An antibody Fv against a charged surface of the bacterial RQC P-site tRNA stabilizing factor

The site considered on the bacterial RQC P-site tRNA stabilizing factor is mostly loop, rich in glutamate and lysine, with few hydrophobic side chains. A binder that covers it must displace water from charged groups and exposed backbone, then repay that cost with interactions of its own. All structures and binding outcomes described here are computed rather than measured.

The target sequence is: MRLDKYLKVSRLIKRRPVANEACDAGRITVNGKVAKASLNVKVGDVIEITFGDKKVKVEVLSIEETYKKEEAKELYKVL

The starting antibody Fv is: VH: EVKLVESGGGLVKPGGSLKLSCTASGITLSNHYLSWVRQIPEKRLEWVASISITGSISYPDSVKGRFTISRDNVRNILYLQMSSLRSEDTALYYCARGRELNYWGQGTLVTVSS VL: DIVMTQAAFSNPVTLGTSASISCRSTKSLLDDEGDTFLYWYLQKPGQSPQLLIYQGSELASGVPDRFSSSGSGTDFTLRISRVEAEDVGVYYCAQRLNSPRTFGGGTKLEIK

A model of the two together, with the target as the first chain:
Amino acid sequence: MRLDKYLKVSRLIKRRPVANEACDAGRITVNGKVAKASLNVKVGDVIEITFGDKKVKVEVLSIEETYKKEEAKELYKVL
Amino acid sequence: EVKLVESGGGLVKPGGSLKLSCTASGITLSNHYLSWVRQIPEKRLEWVASISITGSISYPDSVKGRFTISRDNVRNILYLQMSSLRSEDTALYYCARGRELNYWGQGTLVTVSS
Amino acid sequence: DIVMTQAAFSNPVTLGTSASISCRSTKSLLDDEGDTFLYWYLQKPGQSPQLLIYQGSELASGVPDRFSSSGSGTDFTLRISRVEAEDVGVYYCAQRLNSPRTFGGGTKLEIK
């Protein structure tokens, strides 16, 4: 699954264009490296997202597609 | 290649118990939503248990209190413990992957008869 | 519980022509975000069910595009263009908008 899609599906970033912009701005790392929106996300990857002055760090638990808000939180755990 | 293989079905008397297993290869079960679905002889499909990625469990009222779903993440096996079995529990029992049920095993037959 | 209703048999079809299978739900399957929680499964003779359509109209992986699903919040139609011999089986609609997830009784596709 592409990183920009994963960020949207997991609801870590609500809209895919915003996820793309965050990747282009270098605000997203995967396993410690700045990642492009096209990166293929795998279970076990560690994603760090910079939201202005805040950082959110998560581990990918699943890449299943979700369609309900309550299901999206099962795709990752906050580190 | 993904494989889900159910086992543990058989003939059991009413009031009896049976434990079904679903053995998985080619996938890690703890990374997926998992379900048991049964097929009653008249072609009907009925969902009977699910366990989420984080371990949340759900059942329909028809089996609640009698059936227990569990998962062994080390052995990569899904279980269904059935107790207080009734004739209406006679069915082919499938394990299935994902919230969309996008992959099914071949099923294991449970017959409840005196 | 949301009840899913299907006719037990379709009208028999000639190979190479189109078939339609209807499904009705007792409640709208459309959620407040615009997603439709309708599913179609095919069970071929002697086989397990397989997913054909999910989330209203999305094709499952490996399913040919001659399969499609359309409908409103309570009335749905699976369409099969250019029916092939391998399409014989029982077609089930299902919902997971509300727990418990429920299935229709299945519609058997018959070839003339």

Binder residues carry H: for the heavy chain or L: for the light chain, numbered sequentially along each; unprefixed residues belong to the target. Initially, the heavy chain meets V43, S62, E64, E71 and E74, and the light chain R11, Y67, K68 and E71. Each mutant is compared with the parent sequence, the best design up to that point.

Following H:I53R in CDR-H2, the binder is predicted to bind less tightly. Isoleucine rests against S62 and hydrogen-bonds to E74 through its backbone. Arginine extends to L61 and bonds to the backbone of E74 instead, while H:N31 loses V43 and S62. The long, charged side chain may disturb the neighbouring loop without gaining a salt bridge of its own.

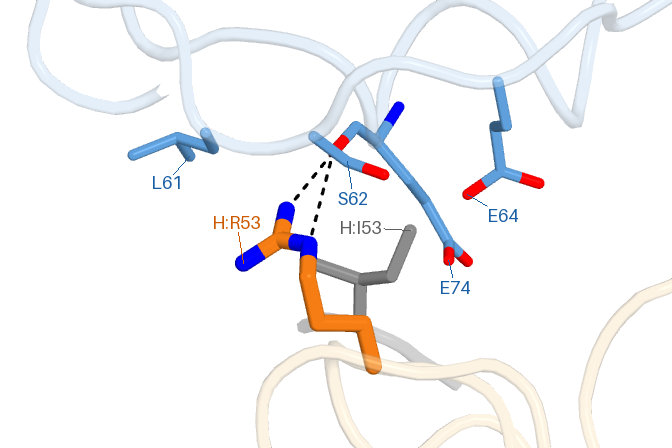
H:I53R beside L61, S62, E64 and E74, with the old side chain gray, the new one orange and target residues blue. These views use one predicted model apiece and draw its polar contacts as dashes; some don't hold up in repeat predictions, and the text doesn't count them.

The binder is changed by L:D35N in CDR-L1, and the predicted result is enhanced binding. Aspartate only grazes Y67, whereas asparagine hydrogen-bonds to its backbone. The amide can donate a hydrogen bond where a carboxylate cannot, and it removes a negative charge near an acidic surface; either could help. This mutant becomes the parent sequence.

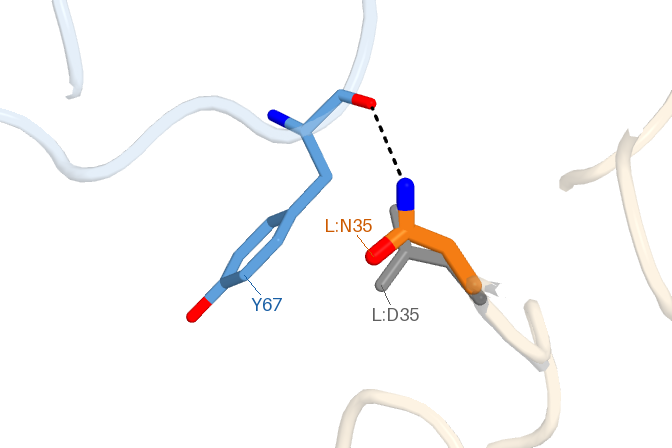
L:D35N beside Y67.

Against the target, the L:Q55D form is predicted to perform far worse than the parent sequence. This CDR-L2 glutamine lies against Y67; the shorter aspartate leaves it and hydrogen-bonds to T66. The new bond probably cannot repay the lost contact and the added negative charge, particularly as H:E100 now approaches the like-charged E64.

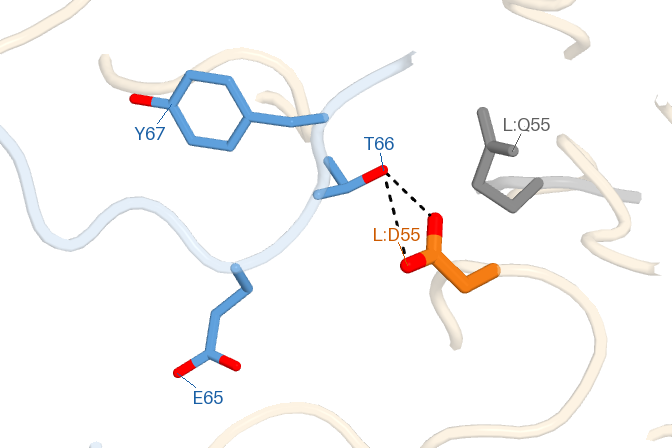
L:Q55D with E65, T66 and Y67.

The H:N31T variant, altered in CDR-H1, has computed binding on a par with the parent sequence. Threonine gives up asparagine's hydrogen bond to the L61 backbone but keeps the V43 contact and its own backbone bond to S62. The bond to L61 thus appears dispensable, and the parent sequence is retained.

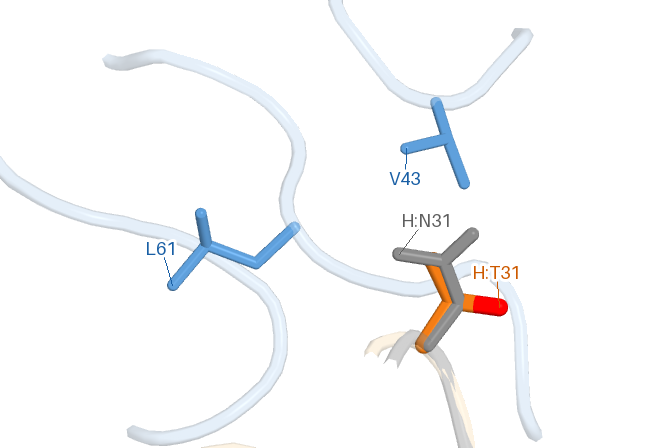
H:N31T with V43 and L61.

All told, the H:I53V variant is expected to bind much as the parent sequence does. Valine, also β-branched, preserves the S62 contact and the backbone bond to E74. H:H32 loses E64 with no evident penalty. The substitution is not adopted here.

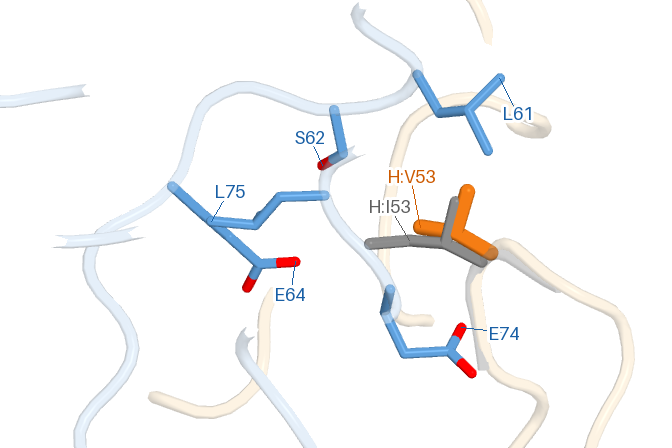
H:I53V among L61, S62, E64, E74 and L75.

The substitution H:T54K in CDR-H2 strengthens the predicted interaction. Threonine bonds to E74 through both side chain and backbone. Lysine keeps the backbone bond, lies along L61 and E74, and hydrogen-bonds to the backbones of K73 and Y76. Its length probably lets the ammonium group reach carbonyls at the end of the target's short helix, outweighing the loss of threonine's side-chain bond and of the H:R99 salt bridge to E74. It is carried forward.

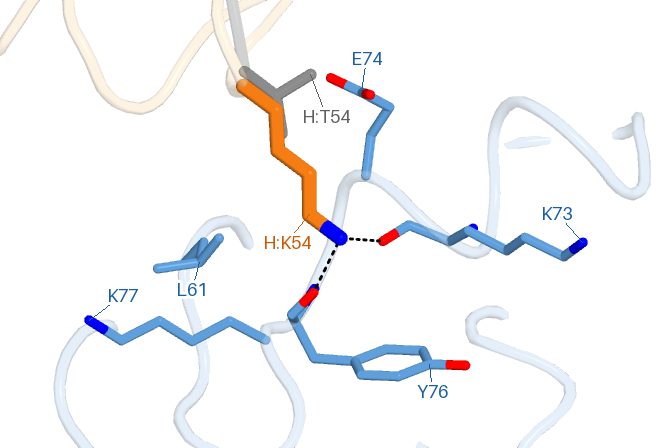
H:T54K with L61, K73, E74, Y76 and K77.

Following H:N31V, H:I53P and L:D31Y together, the binder is predicted to bind far less tightly. H:V31 keeps V43 and S62, and L:Y31 gains contact with K68. Proline, however, lacks a backbone NH, and the backbone bonds from H:53 and H:K54 to E74 disappear, as does the L:N35 bond to Y67. Proline is a plausible cause, although it is not tested alone.

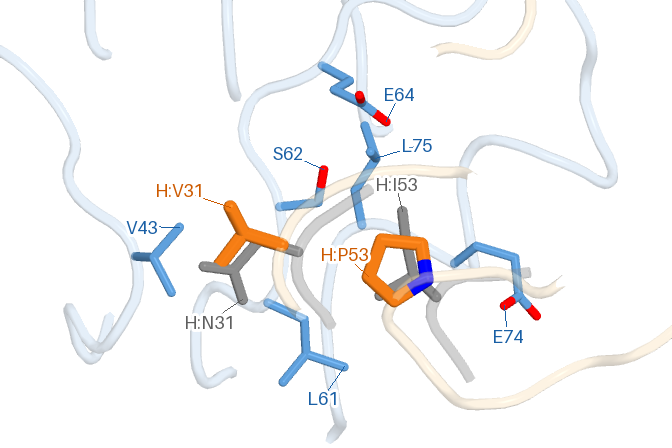
H:N31V and H:I53P with V43, L61, S62, E64, E74 and L75.

With H:S52P in CDR-H2, the computed consequence is a large impairment. Serine hydrogen-bonds to E74, whereas proline scarcely reaches it, and the adjacent H:I53 loses its backbone bond too. The small hydroxyl seems to belong to a cluster of donors that holds this glutamate.

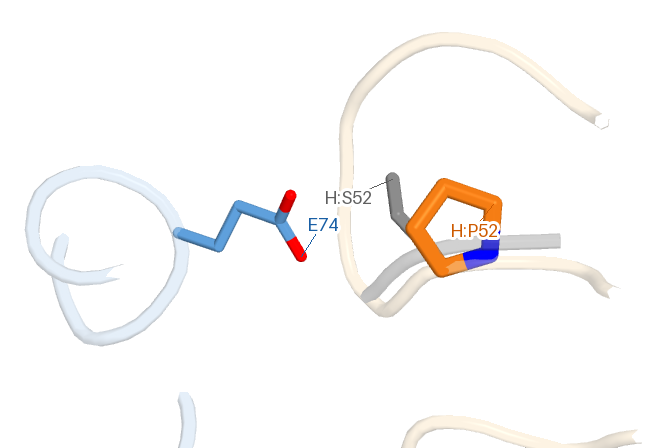
H:S52P beside E74.

The form combining H:S52V, H:I53L and L:R96G is expected to perform far worse than the parent sequence. Valine and leucine touch E74 but no longer hydrogen-bond to it, which may leave its charge poorly compensated. Glycine in CDR-L3 also forfeits arginine's salt bridge to E71 and backbone bond to K68. The penalty cannot be apportioned among these changes.

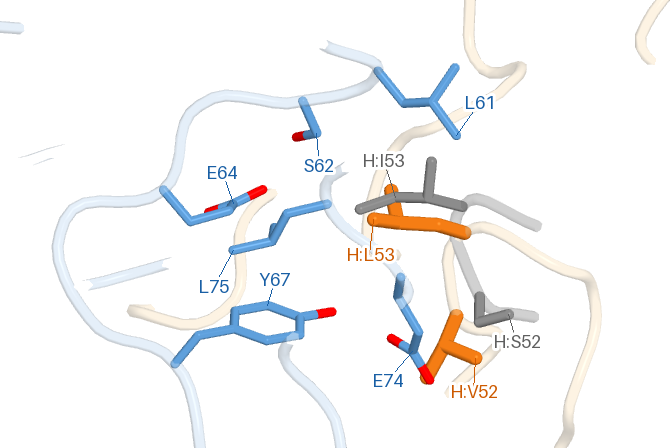
H:I53L and H:S52V with L61, S62, E64, Y67, E74 and L75.

When H:I53R is assessed on the parent sequence containing H:K54 and L:N35, its predicted binding is far weaker. Arginine again touches L61 and S62, but now makes no hydrogen bond to E74. Its bulk may distort the loop, and its charge sits next to that of the lysine.

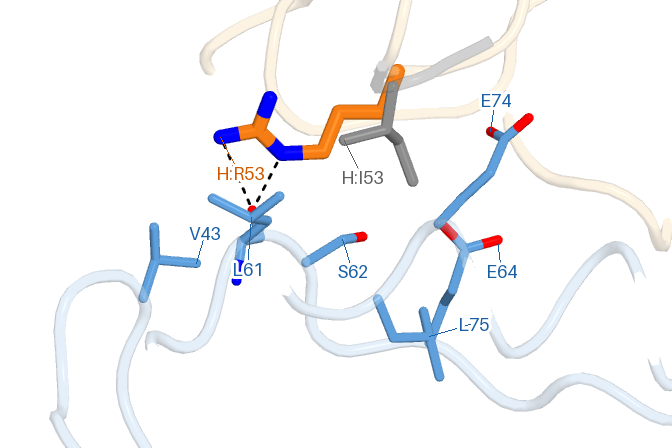
H:I53R with V43, L61, S62, E64, E74 and L75.

Overall, the H:S52D variant binds more weakly in the model. Aspartate replaces a hydrogen-bond donor with a negative charge beside E74, and both H:I53 and H:K54 lose their backbone bonds to that residue. As with proline and valine, removal of the serine accompanies a wider loss of bonding, here probably compounded by repulsion.

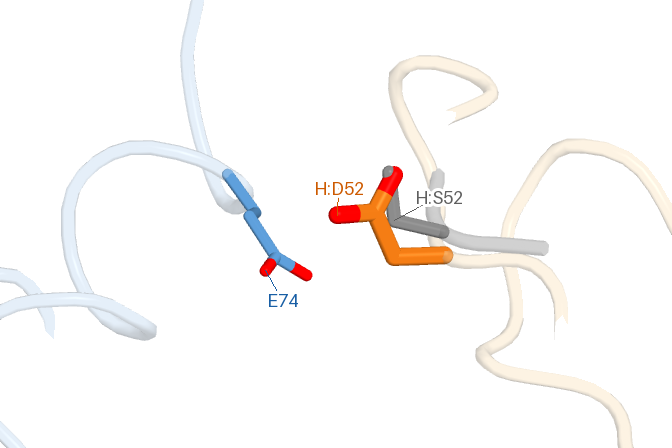
H:S52D beside E74.

Together, H:H32Y, H:E100K and L:L97V leave the predicted interaction essentially unchanged. In CDR-H1, tyrosine only brushes E64, to which histidine hydrogen-bonds. Lysine in CDR-H3 finds no lasting partner, replacing a glutamate that hardly meets Y67, and valine in CDR-L3 keeps leucine's backbone bond to K68. These side chains appear tolerant, though opposing effects could cancel. None is adopted here.

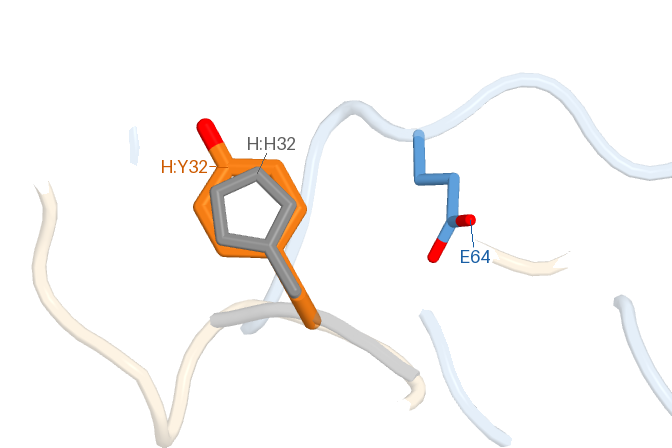
H:H32Y beside E64.

Following H:I53F, L:F37Y and L:L97Y, the modelled binding is far less tight. H:F53 spreads across S62, E64, E74 and L75, but neither it nor H:K54 retains a backbone bond to E74. In CDR-L1, L:Y37 keeps K68 and loses Y67, while L:Y97 preserves the backbone bond to K68. Broader contact may not replace the lost hydrogen bonds, but no single substitution can be blamed.

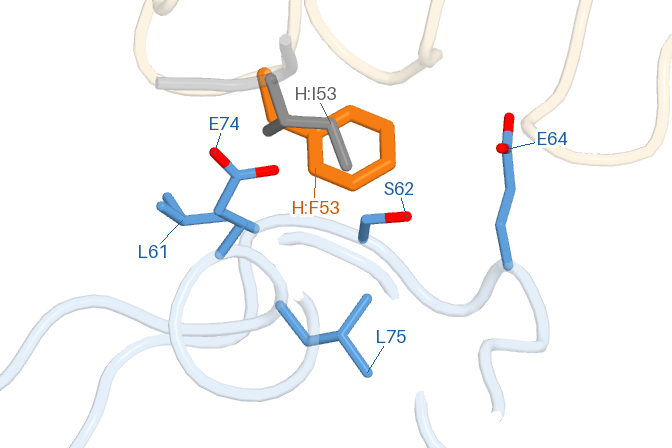
H:I53F among L61, S62, E64, E74 and L75.

The binder is next changed by H:H32Y, H:I53V and H:R99Y, and predicted binding improves. H:Y32 rests against E64 without histidine's hydrogen bond, and H:V53 shifts from S62 to L61 while still bonding to E74. In CDR-H3, H:Y99 exchanges arginine's salt bridge to E71 for contact across E64, T66 and E71; a broad ring may cover this surface better. The earlier neutral mutants containing H:H32Y or H:I53V point toward H:R99Y, without isolating it. All three enter the parent sequence, although the L:N35 bond to Y67 is lost.

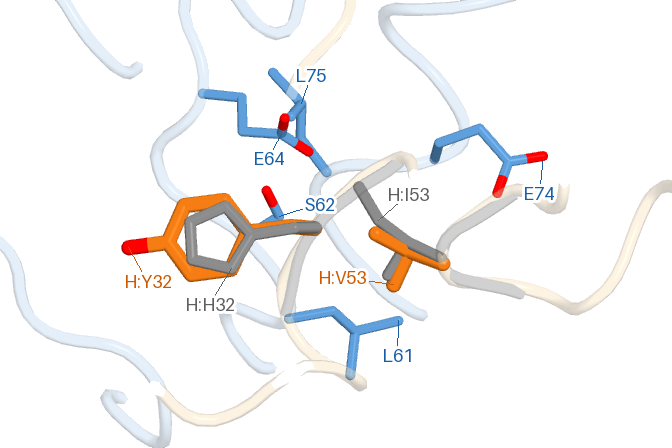
H:I53V and H:H32Y with L61, S62, E64, E74 and L75.

Against the target, the form carrying H:Y33R, H:K54Y and L:Y54F is predicted to perform worse than the parent sequence. H:R33 in CDR-H1 keeps the backbone bond to E64 and adds salt bridges to E71 and E74, while the framework residue L:F54 settles against Y67. Yet H:Y54, lying against L61 and K77, loses lysine's bonds to K73, E74 and Y76, and H:S52 and H:V53 lose theirs to E74. The new ion pairs apparently do not compensate, though the individual effects remain unresolved.

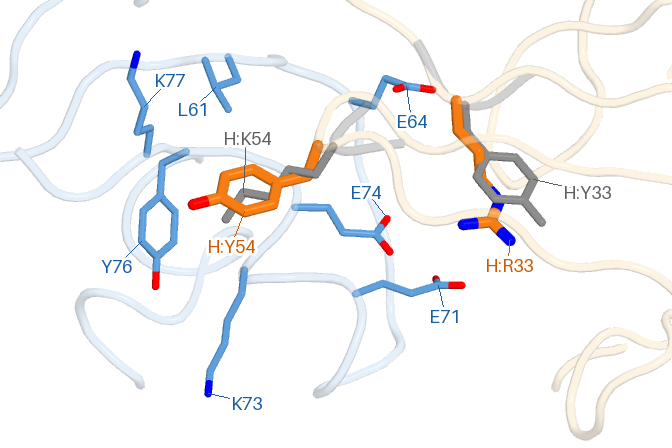
H:K54Y and H:Y33R with L61, E64, E71, K73, E74, Y76 and K77.

For H:E100N, computed binding is level with that of the parent sequence. Glutamate is only marginally in contact with E65 and Y67, and asparagine only with E65. L:Y54 gains a hydrogen bond to E65 without net benefit. The position seems peripheral, and glutamate stays.

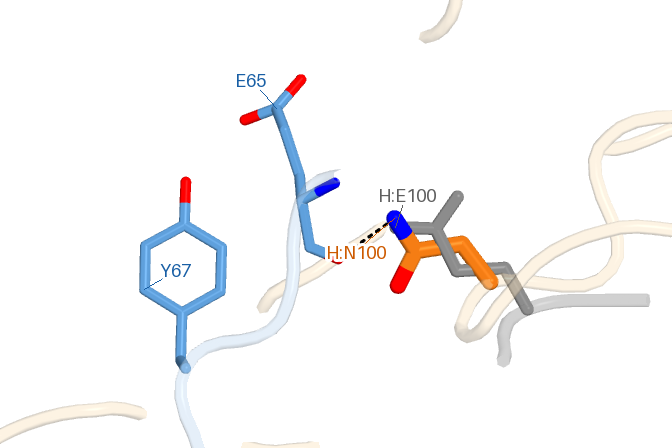
H:E100N near E65 and Y67.

All told, the H:N31F variant is predicted to bind about as strongly as the parent sequence. Phenylalanine, like asparagine, touches V43 and bonds to S62 through its backbone. As with threonine, side-chain identity seems to matter little, and the substitution is not kept.

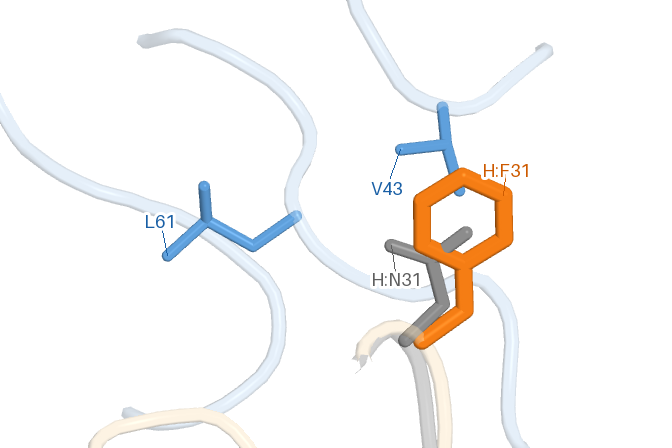
H:N31F with V43 and L61.

The best design carries H:H32Y, H:I53V, H:T54K, H:R99Y and L:D35N. It is predicted to bind far better than the starting Fv, and its interface is modelled with confidence.

Its sequence is: VH: EVKLVESGGGLVKPGGSLKLSCTASGITLSNYYLSWVRQIPEKRLEWVASISVKGSISYPDSVKGRFTISRDNVRNILYLQMSSLRSEDTALYYCARGYELNYWGQGTLVTVSS VL: DIVMTQAAFSNPVTLGTSASISCRSTKSLLDDEGNTFLYWYLQKPGQSPQLLIYQGSELASGVPDRFSSSGSGTDFTLRISRVEAEDVGVYYCAQRLNSPRTFGGGTKLEIK

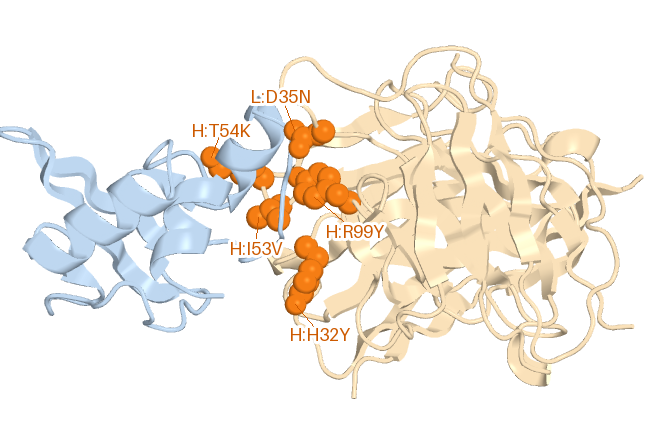
The final complex, with the target pale blue, the binder pale orange and side chains that differ from the start shown as orange spheres.

The predictions favor, above all, a CDR-H2 that surrounds E74 with hydrogen-bond donors: serine at H:52, a compact β-branched residue with a free backbone NH at H:53, and lysine at H:54 reaching the backbones of K73 and Y76. Tyrosine at H:99 suits the surface formed by E64, T66 and E71, at least alongside H:Y32 and H:V53. Around Y67, neutral amides are preferred to aspartate at L:35 and L:55. The best design also retains L:F37 against Y67 and K68, salt bridges from L:E33 to R11 and L:R96 to E71, and backbone bonds to S62, E64 and K68, although their separate contributions are untested. H:31 and H:100 appear permissive. The changes to avoid are proline or aspartate at H:52, arginine at H:53, aspartate at L:55 and, more tentatively, any proline or bulky side chain in CDR-H2 that costs the hydrogen bonds to E74.